The target is an HhH-GPD domain-containing protein from Nocardiaceae.

Target sequence: MFTSPDDVGMVVGFVRSVGLEPREVERRWDHLGGVIVDASLQPRTKYKAVVLPRVRKVISEWPDAVVLSGFRRRLESDDLAEFLGWRRTSRKLAVITGLTAALHAFEIETVHELAACYDSGDREQQMRHALRQVKGVGPKTVDYIAILTGSTGHVAVDMHVAGFVRDAGVHCRDYRVINALITQASVELGCSAGALDAAIWNYMSDPDRRRDNTIA

Starting minibinder: QPPLDFDSDDDLFAYLVNQPLLKRLAAQSEDFDDALDEFFEQTGQPGYADYDDFDWSELAYAVVGDDDDWR

Predicted complex (target, then binder):
Amino acid sequence: MFTSPDDVGMVVGFVRSVGLEPREVERRWDHLGGVIVDASLQPRTKYKAVVLPRVRKVISEWPDAVVLSGFRRRLESDDLAEFLGWRRTSRKLAVITGLTAALHAFEIETVHELAACYDSGDREQQMRHALRQVKGVGPKTVDYIAILTGSTGHVAVDMHVAGFVRDAGVHCRDYRVINALITQASVELGCSAGALDAAIWNYMSDPDRRRDNTIA
Amino acid sequence: QPPLDFDSDDDLFAYLVNQPLLKRLAAQSEDFDDALDEFFEQTGQPGYADYDDFDWSELAYAVVGDDDDWR
Repeated sequence: MFTSPDDVGMVVGFVRSVGLEPREVERRWDHLGGVIVDASLQPRTKYKAVVLPRVRKVISEWPDAVVLSGFRRRLESDDLAEFLGWRRTSRKLAVITGLTAALHAFEIETVHELAACYDSGDREQQMRHALRQVKGVGPKTVDYIAILTGSTGHVAVDMHVAGFVRDAGVHCRDYRVINALITQASVELGCSAGALDAAIWNYMSDPDRRRDNTIA
Repeated sequence: QPPLDFDSDDDLFAYLVNQPLLKRLAAQSEDFDDALDEFFEQTGQPGYADYDDFDWSELAYAVVGDDDDWR
């Protein structure tokens, strides 16, 4: 509806021309505190060097935070900034507490319940609206949370994915349109949206891989 | 010092992406938001919270874009 068949064809053609081989991969945390921390810290941050170690710390040191009620107790009893080694003035700390409160109000306790919400059309839309009320949470963060709960049908459009679409010759900056282009391209390619998203991200985040494909 | 006052997001983007101070601060940072906070503090501006509708992720990519670890 928001895309042209020509634009989808350009994306599909580019995927094939650079030789991407999308593979189904699981990108799931089974720890709701980990999901919240990952999603809150990841924007505009080095993922492997900065975000991932902190997510792993939450998962290993706060096993009770595997469910929302446990994570909420930790936020009340522990110094989050000190625990994470995070700058106290960072707005991302408020995103952590805001997403936690929004999920509590939406009656989510487990990763499984959150995943089920993303599979329920009307309930997903209500939840997306609630999460988007948290300052600093845009559609990318909401889609990223879906991926962290194991969804293969959601795409988190970042600048790597948007850059790939532009490199394919499609000059669009609208998040919803780019998201739909990737989803529709995945159908034509015979893979999940999540698999295509991951393949695109790996290609775009590695300049040596892009250069090798171009030179070949 | 008066606040930055641009007519469009494209003008603000063009100003920020060309700032050597911001590029230097970003190179020293592992979280682009820290670089933004420091840039706005050093330049005497009211801070990036006043630009909530601006696409800070697009700016971050343009400033730091060829590092494979950035989200």

Every structure here is computed rather than measured, and so is every effect on binding, which reflects how a structure prediction model judges the interface.

Trial 1 is E30D. The binder's E30 sits in a loop, resting against target K46 and V50 and making a backbone hydrogen bond with K46. Computed binding stays about level. The shorter aspartate keeps those contacts and adds a salt bridge to K46, while binder E58 loses touch with target M159. Either acid seems to serve here, and the starting design remains the running best.

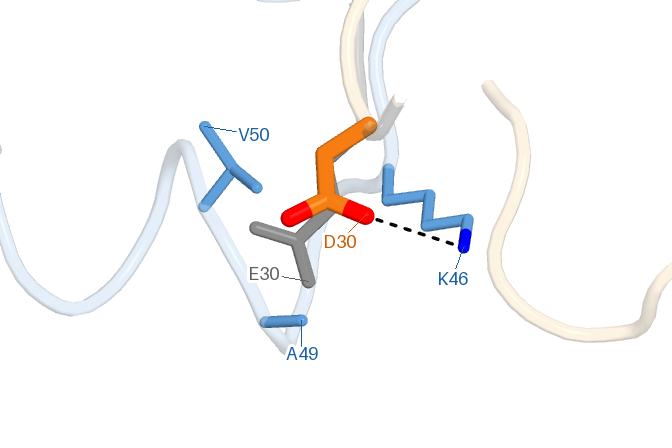
E30D beside target K46, A49 and V50, with the old side chain in gray, the new one in orange and target residues in blue. Dashes in these pictures mark polar contacts in a single prediction; the description keeps to bonds found in a majority of the models.

Trial 2 is D33E, in the binder's third helix, where D33 forms a salt bridge with target R44. This swap is predicted to impair binding severely. The model can no longer place the binder with confidence, so we have no new contacts to read. The charge is unchanged, which suggests that side-chain length matters at this position.

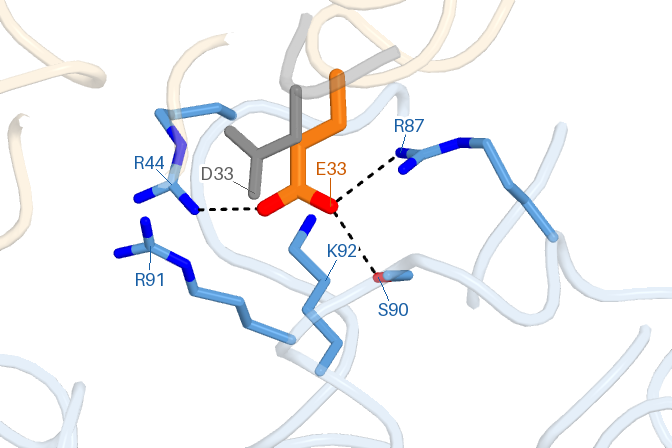
D33E with target R44, R87, S90, R91 and K92.

Trial 3 is D31A. This loop aspartate of the binder hydrogen-bonds to target T45 and pairs with target K92. Computed binding goes down sharply, and again no reliable pose emerges. A methyl group can make neither polar interaction, so the swap probably removes an anchor.

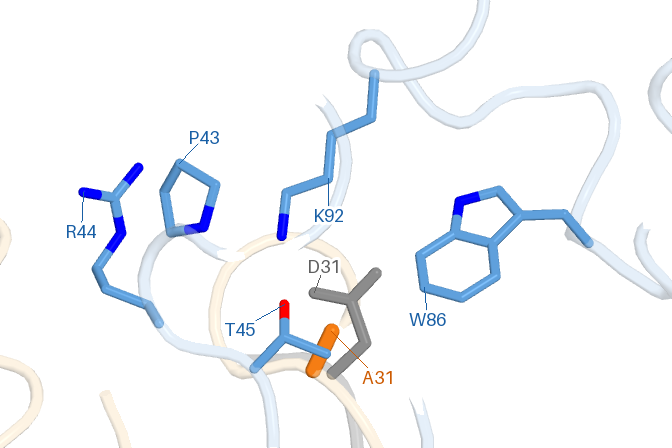
D31A with target P43, R44, T45, W86 and K92.

Trial 4, D34S, changes a residue of the third helix that forms a salt bridge with target R87. The variant scores about even with the running best and is not kept. Serine hydrogen-bonds to the same arginine, so a neutral polar partner appears to be enough there.

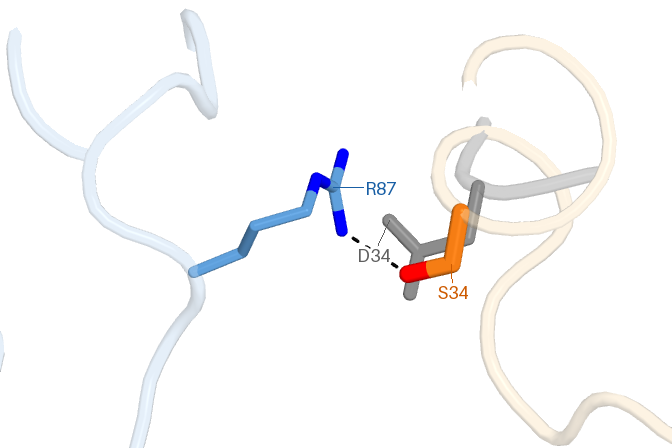
D34S next to target R87.

Trial 5 moves to the binder's fourth helix with S57D+Y61M. S57 hydrogen-bonds to target R44, and Y61 lies against target M159 and H160. Computed binding goes up, and the pair enters the running best. D57 now forms salt bridges with target R44 and K140, while M61 keeps the contact with M159. Farther along, binder D66 reaches target H160 and R166, though it also approaches the like-charged D167, and binder D69 lets go of target Y47. An acid between basic residues is a plausible source of the gain, but we cannot divide the credit between the two swaps.

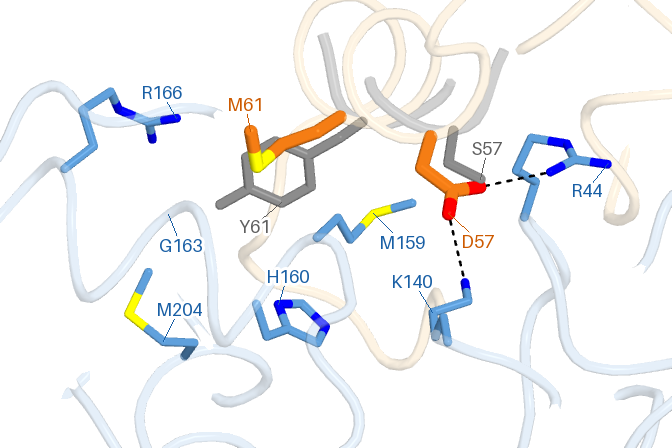
S57D+Y61M with target residues including R44, K140, M159, H160 and R166.

Trial 6 is D33E+R71F. D33 pairs with target R44. R71, the binder's C-terminal residue, lies against target Q42, Y47, Y144 and W201, makes backbone hydrogen bonds with T45 and K140, and forms a salt bridge with D158. The variant scores far below the running best. E33 trades R44 for target S90 and R91. F71 holds on to Q42, Y144 and T45 but loses the rest, including the salt bridge that a neutral ring cannot make. D33E was already damaging alone, so the phenylalanine's share is uncertain.

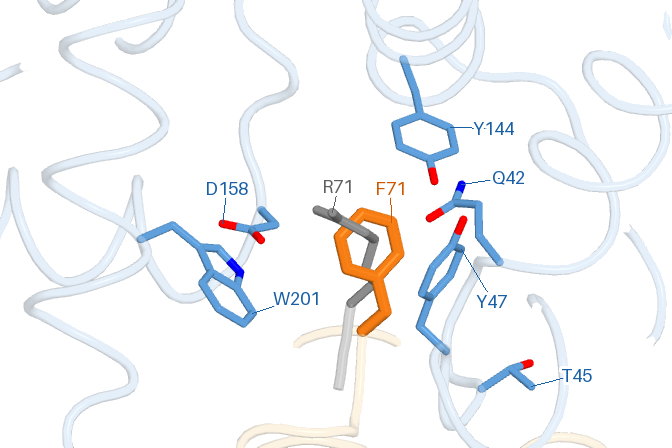
R71F with target Q42, T45, Y47, Y144, D158 and W201.

Trial 7, D31W, puts a large aromatic side chain in place of the aspartate that touches target T45 and K92. It is predicted to impair binding heavily, and the model finds no placement it trusts. Since both tiny alanine and bulky tryptophan do badly, the likely common cause is the missing carboxylate.

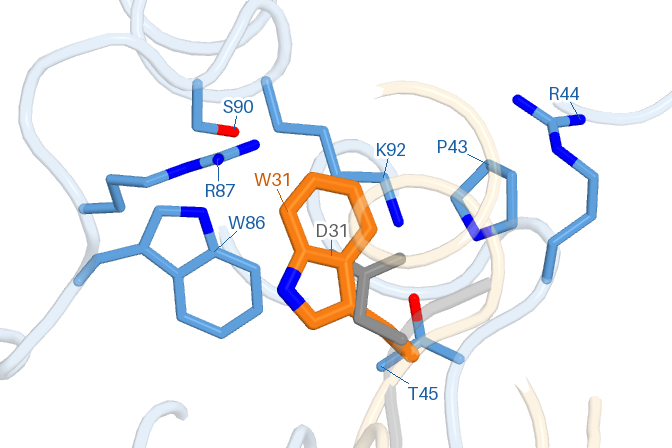
D31W among target residues including R44, T45, W86 and K92.

Trial 8 is A60Y, in the fourth helix, where the binder's alanine touches target R44. Computed binding goes up a long way, and the tyrosine joins the running best. Its ring lies against both R44 and T45, and the binder shifts on the target. Binder D31 now nestles against target W86 and K92. Binder E30 leaves target K46 for a salt bridge with R54, and binder W56 draws back from R44. The broad ring probably covers surface that alanine could not reach, and the resettled loop may add to the benefit.

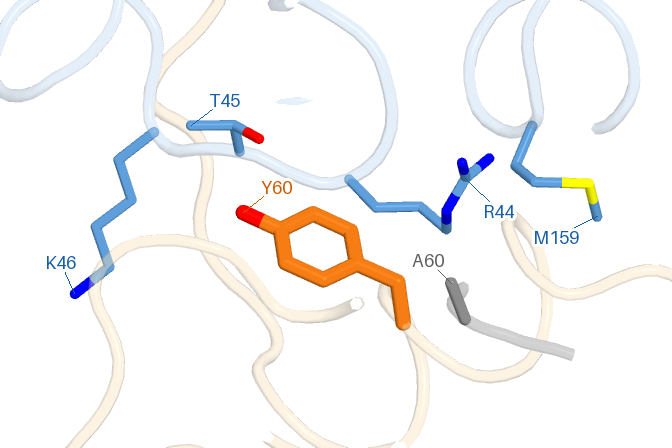
A60Y with target R44, T45, K46 and M159.

Trial 9 is D31A+W56L. In the shifted pose, D31 has its hydrogen bond to target T45, its salt bridge to K92 and close contact with W86, whereas W56 only grazes target R44. The pair scores well below the running best. A31 just brushes R44 and T45, L56 settles against R44, and the binder moves so that its D33, D37 and D50 all lose target R91. Removing the acid at 31 could account for this, given trial 3, though the leucine may contribute too.

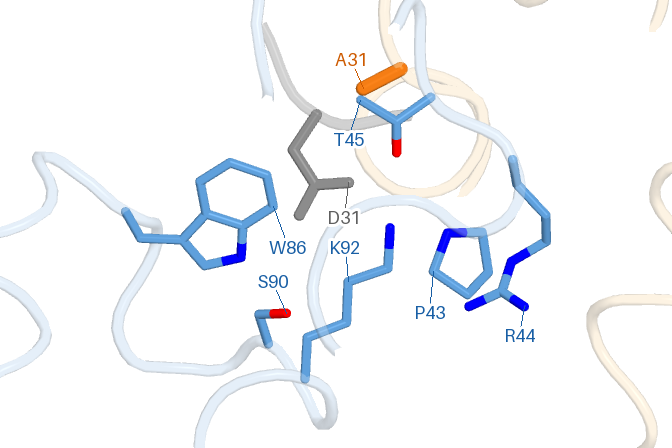
D31A with target residues including R44, T45, W86 and K92.

Trial 10 is D37S+Y60L. D37, in the third helix, forms salt bridges with target R87 and R91, and Y60 covers target R44 and T45. Computed binding goes down steeply. S37 finds no lasting partner, and L60 reaches R44 but not T45. The pose slides, with binder E30 returning from target R54 to K46, which undoes part of what arrived with the tyrosine. The lost charge and the lost ring are both plausible causes, and this trial cannot separate them.

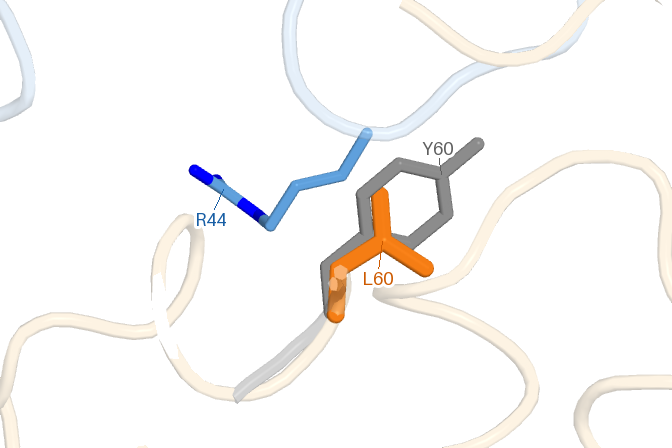
Y60L beside target R44, with the old binder laid onto the new pose.

Trial 11 is D50N+D57M. D50, in a binder loop, pairs with target R91, and D57 pairs with target R44. Together the swaps are predicted to impair binding greatly. N50 has no stable contact, and M57 lies against target D158 and M159 instead. The binder shifts, its D10 and E58 picking up target R173 while its D33 loses R91. Those new salt bridges apparently cannot make up for weakening the hold on R44 and R91, although we cannot say which swap costs more.

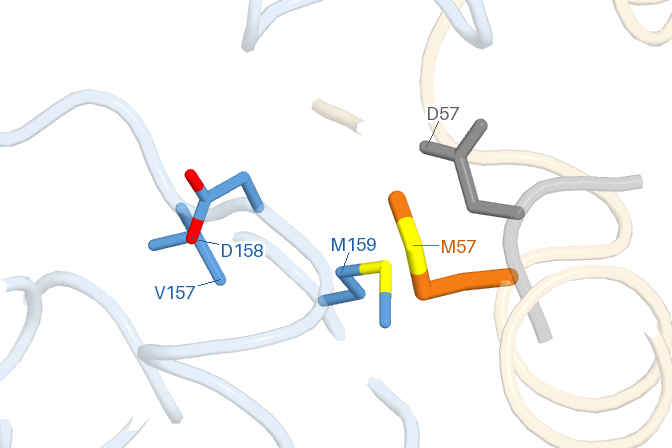
D57M near target V157, D158 and M159, with the old binder laid onto the new pose.

Trial 12 is D31L+F32L. D31 engages target T45, W86 and K92, while F32 lies against target R44 and shares a backbone hydrogen bond with it. This variant scores far below the running best and yields no dependable pose. Leucine cannot supply the polar contacts at 31, in keeping with the other replacements there, so we learn little about F32 itself.

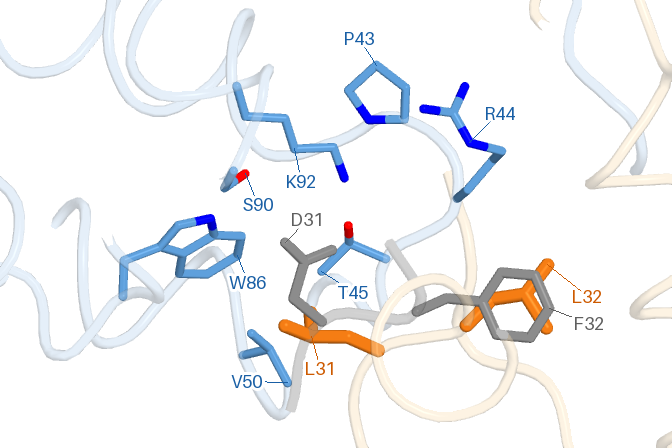
D31L+F32L with target residues including R44, T45, W86 and K92.

Trial 13 tests W56M, replacing the fourth-helix tryptophan that makes only glancing contact with target R44. Computed binding goes down by a wide margin. M56 does sit against R44, and in a shifted pose binder D53, F54 and D57 gain contacts with target R44, M159 and K140, respectively. But binder D33 and D50 lose target R91, as they did in the variant carrying W56L. The residue's own contacts do not explain the drop. Perhaps the tryptophan supports the binder's shape and so keeps those acids in position.

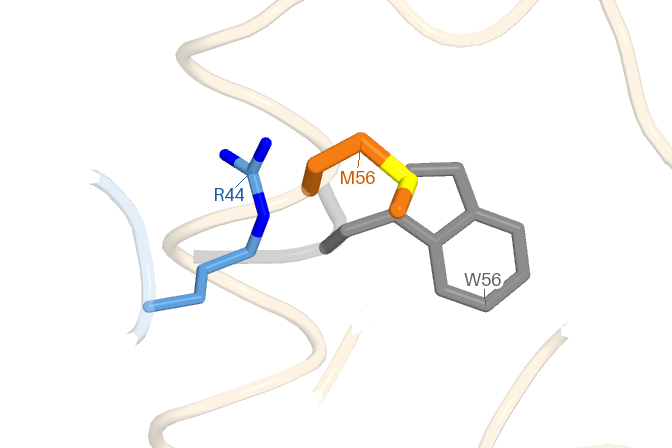
W56M beside target R44.

Trial 14 is E30A+D57E. E30 touches target V50 and pairs with R54, and D57 pairs with target R44. The prediction is that binding is badly impaired. A30 has only a backbone hydrogen bond to target K46, while E57 forms salt bridges with R44 and K140. As the pose shifts, binder Y60 comes off target T45 and binder D31 fits less closely against K92. Losing the link to R54 may let the binder slip, but the longer acid at 57 could also displace it.

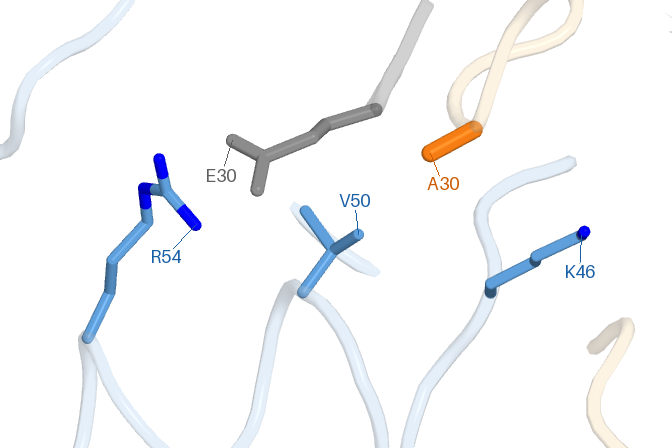
E30A with target K46, V50 and R54.

Trial 15 is D31E+R71Q. D31 holds target T45, W86 and K92. In the running best, R71 forms salt bridges with target D158 and D197, hydrogen-bonds to the backbone of A156 and lies against W201. The pair scores a long way below that design. E31 keeps the salt bridge to K92 but loses the hydrogen bond to T45, and Q71 retains only W201. Nearby, binder D68 releases target K46 and Y47. Both swaps stay polar, yet each gives up specific interactions, and either could be responsible.

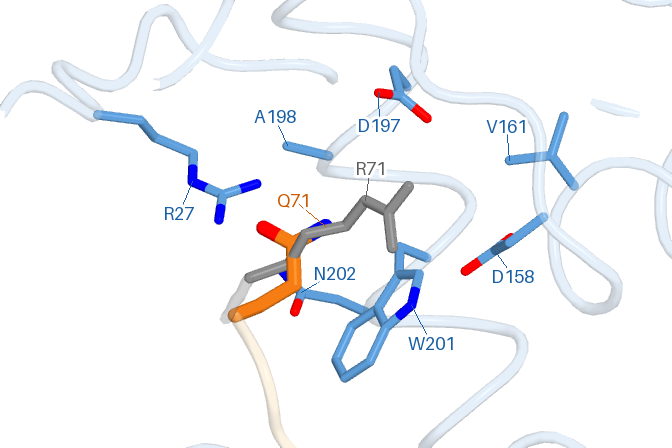
R71Q with target residues including D158, D197, A198 and W201.

Trial 16 is D33L, at an aspartate that now pairs with both target R44 and R91. Computed binding goes down drastically, and the model cannot settle on a pose. A hydrocarbon side chain offers nothing to balance those arginines. Taken with the glutamate result, this suggests that the site needs both the charge and the short reach of aspartate.

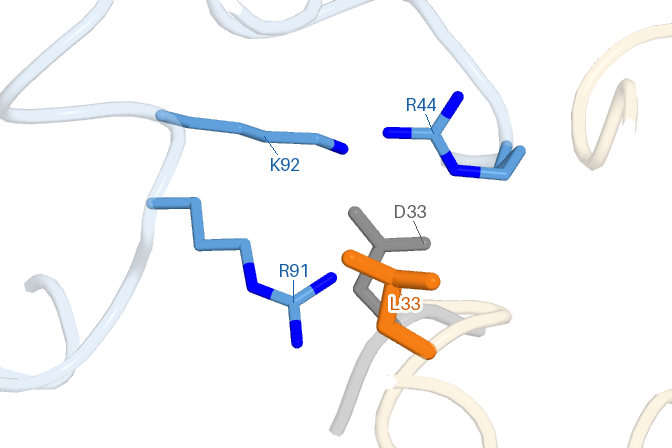
D33L with target R44, R91 and K92.

Trial 17 is R71L, changing only the arginine that contacts target A156, D158, D197 and W201. It is predicted to impair binding, clearly but less severely than the double swaps involving this position. L71 merely skims target R27, and the binder's tail rearranges, with D69 leaving target W201 and W70 leaving target Q42. As with phenylalanine and glutamine, the positive side chain is gone, and the target's acidic patch probably goes unsatisfied.

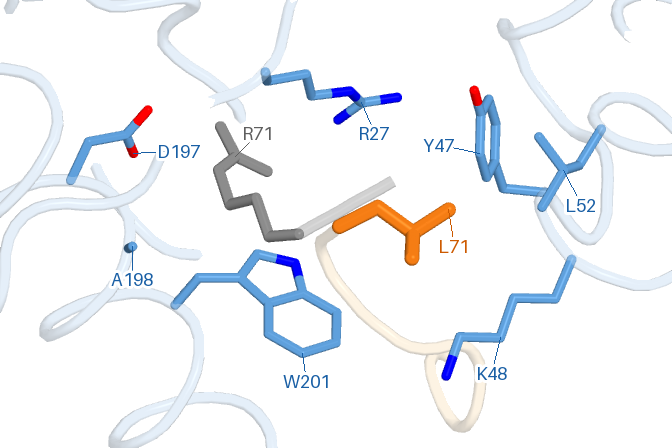
R71L with target residues including R27, Y47, D197 and W201.

The best design overall is the one from trial 8, carrying S57D+A60Y+Y61M. It scores far above the starting design, and its interface is predicted with confidence.

Final sequence: QPPLDFDSDDDLFAYLVNQPLLKRLAAQSEDFDDALDEFFEQTGQPGYADYDDFDWDELYMAVVGDDDDWR

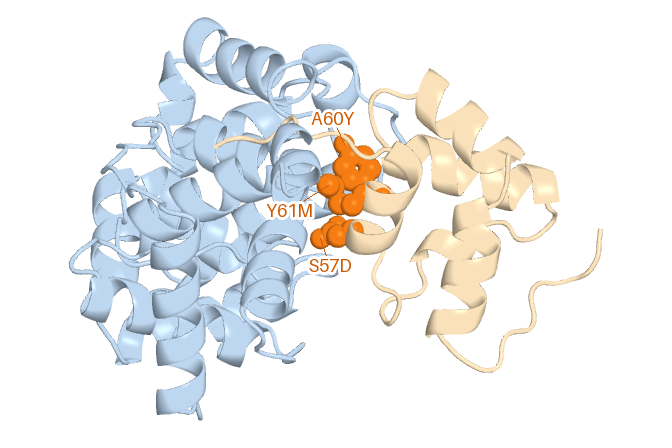
The whole final complex, with the target in pale blue, the binder in pale orange and the side chains that differ from the start as orange spheres.

So what does this target want? The predictions favor an acidic binder face against its basic R44, R87, R91 and K92. The clearest needs are aspartate at binder 31, for target T45 and K92, and aspartate at binder 33, for target R44 and R91. Binder E30, D37, D50 and D57 extend that network, though they were only neutralized alongside other swaps. Position 34 is more forgiving and accepts serine, at least in the starting pose.

Beside the acids, the predictions favor tyrosine at binder 60, lying over target R44 and T45, and tryptophan at 56, despite its scant direct contact. Methionine at 61 is compatible with target M159 and H160, but its own contribution is unresolved. At binder 71 the preferred charge reverses, with arginine meeting target D158 and D197.

On these predictions, avoid hydrophobic residues at 31, 33 and 71, a longer acid at 33, and smaller replacements for W56. Be wary, too, of gaining a local contact at the price of the pose, since shifted designs that loosened their hold on target R91 consistently scored far lower.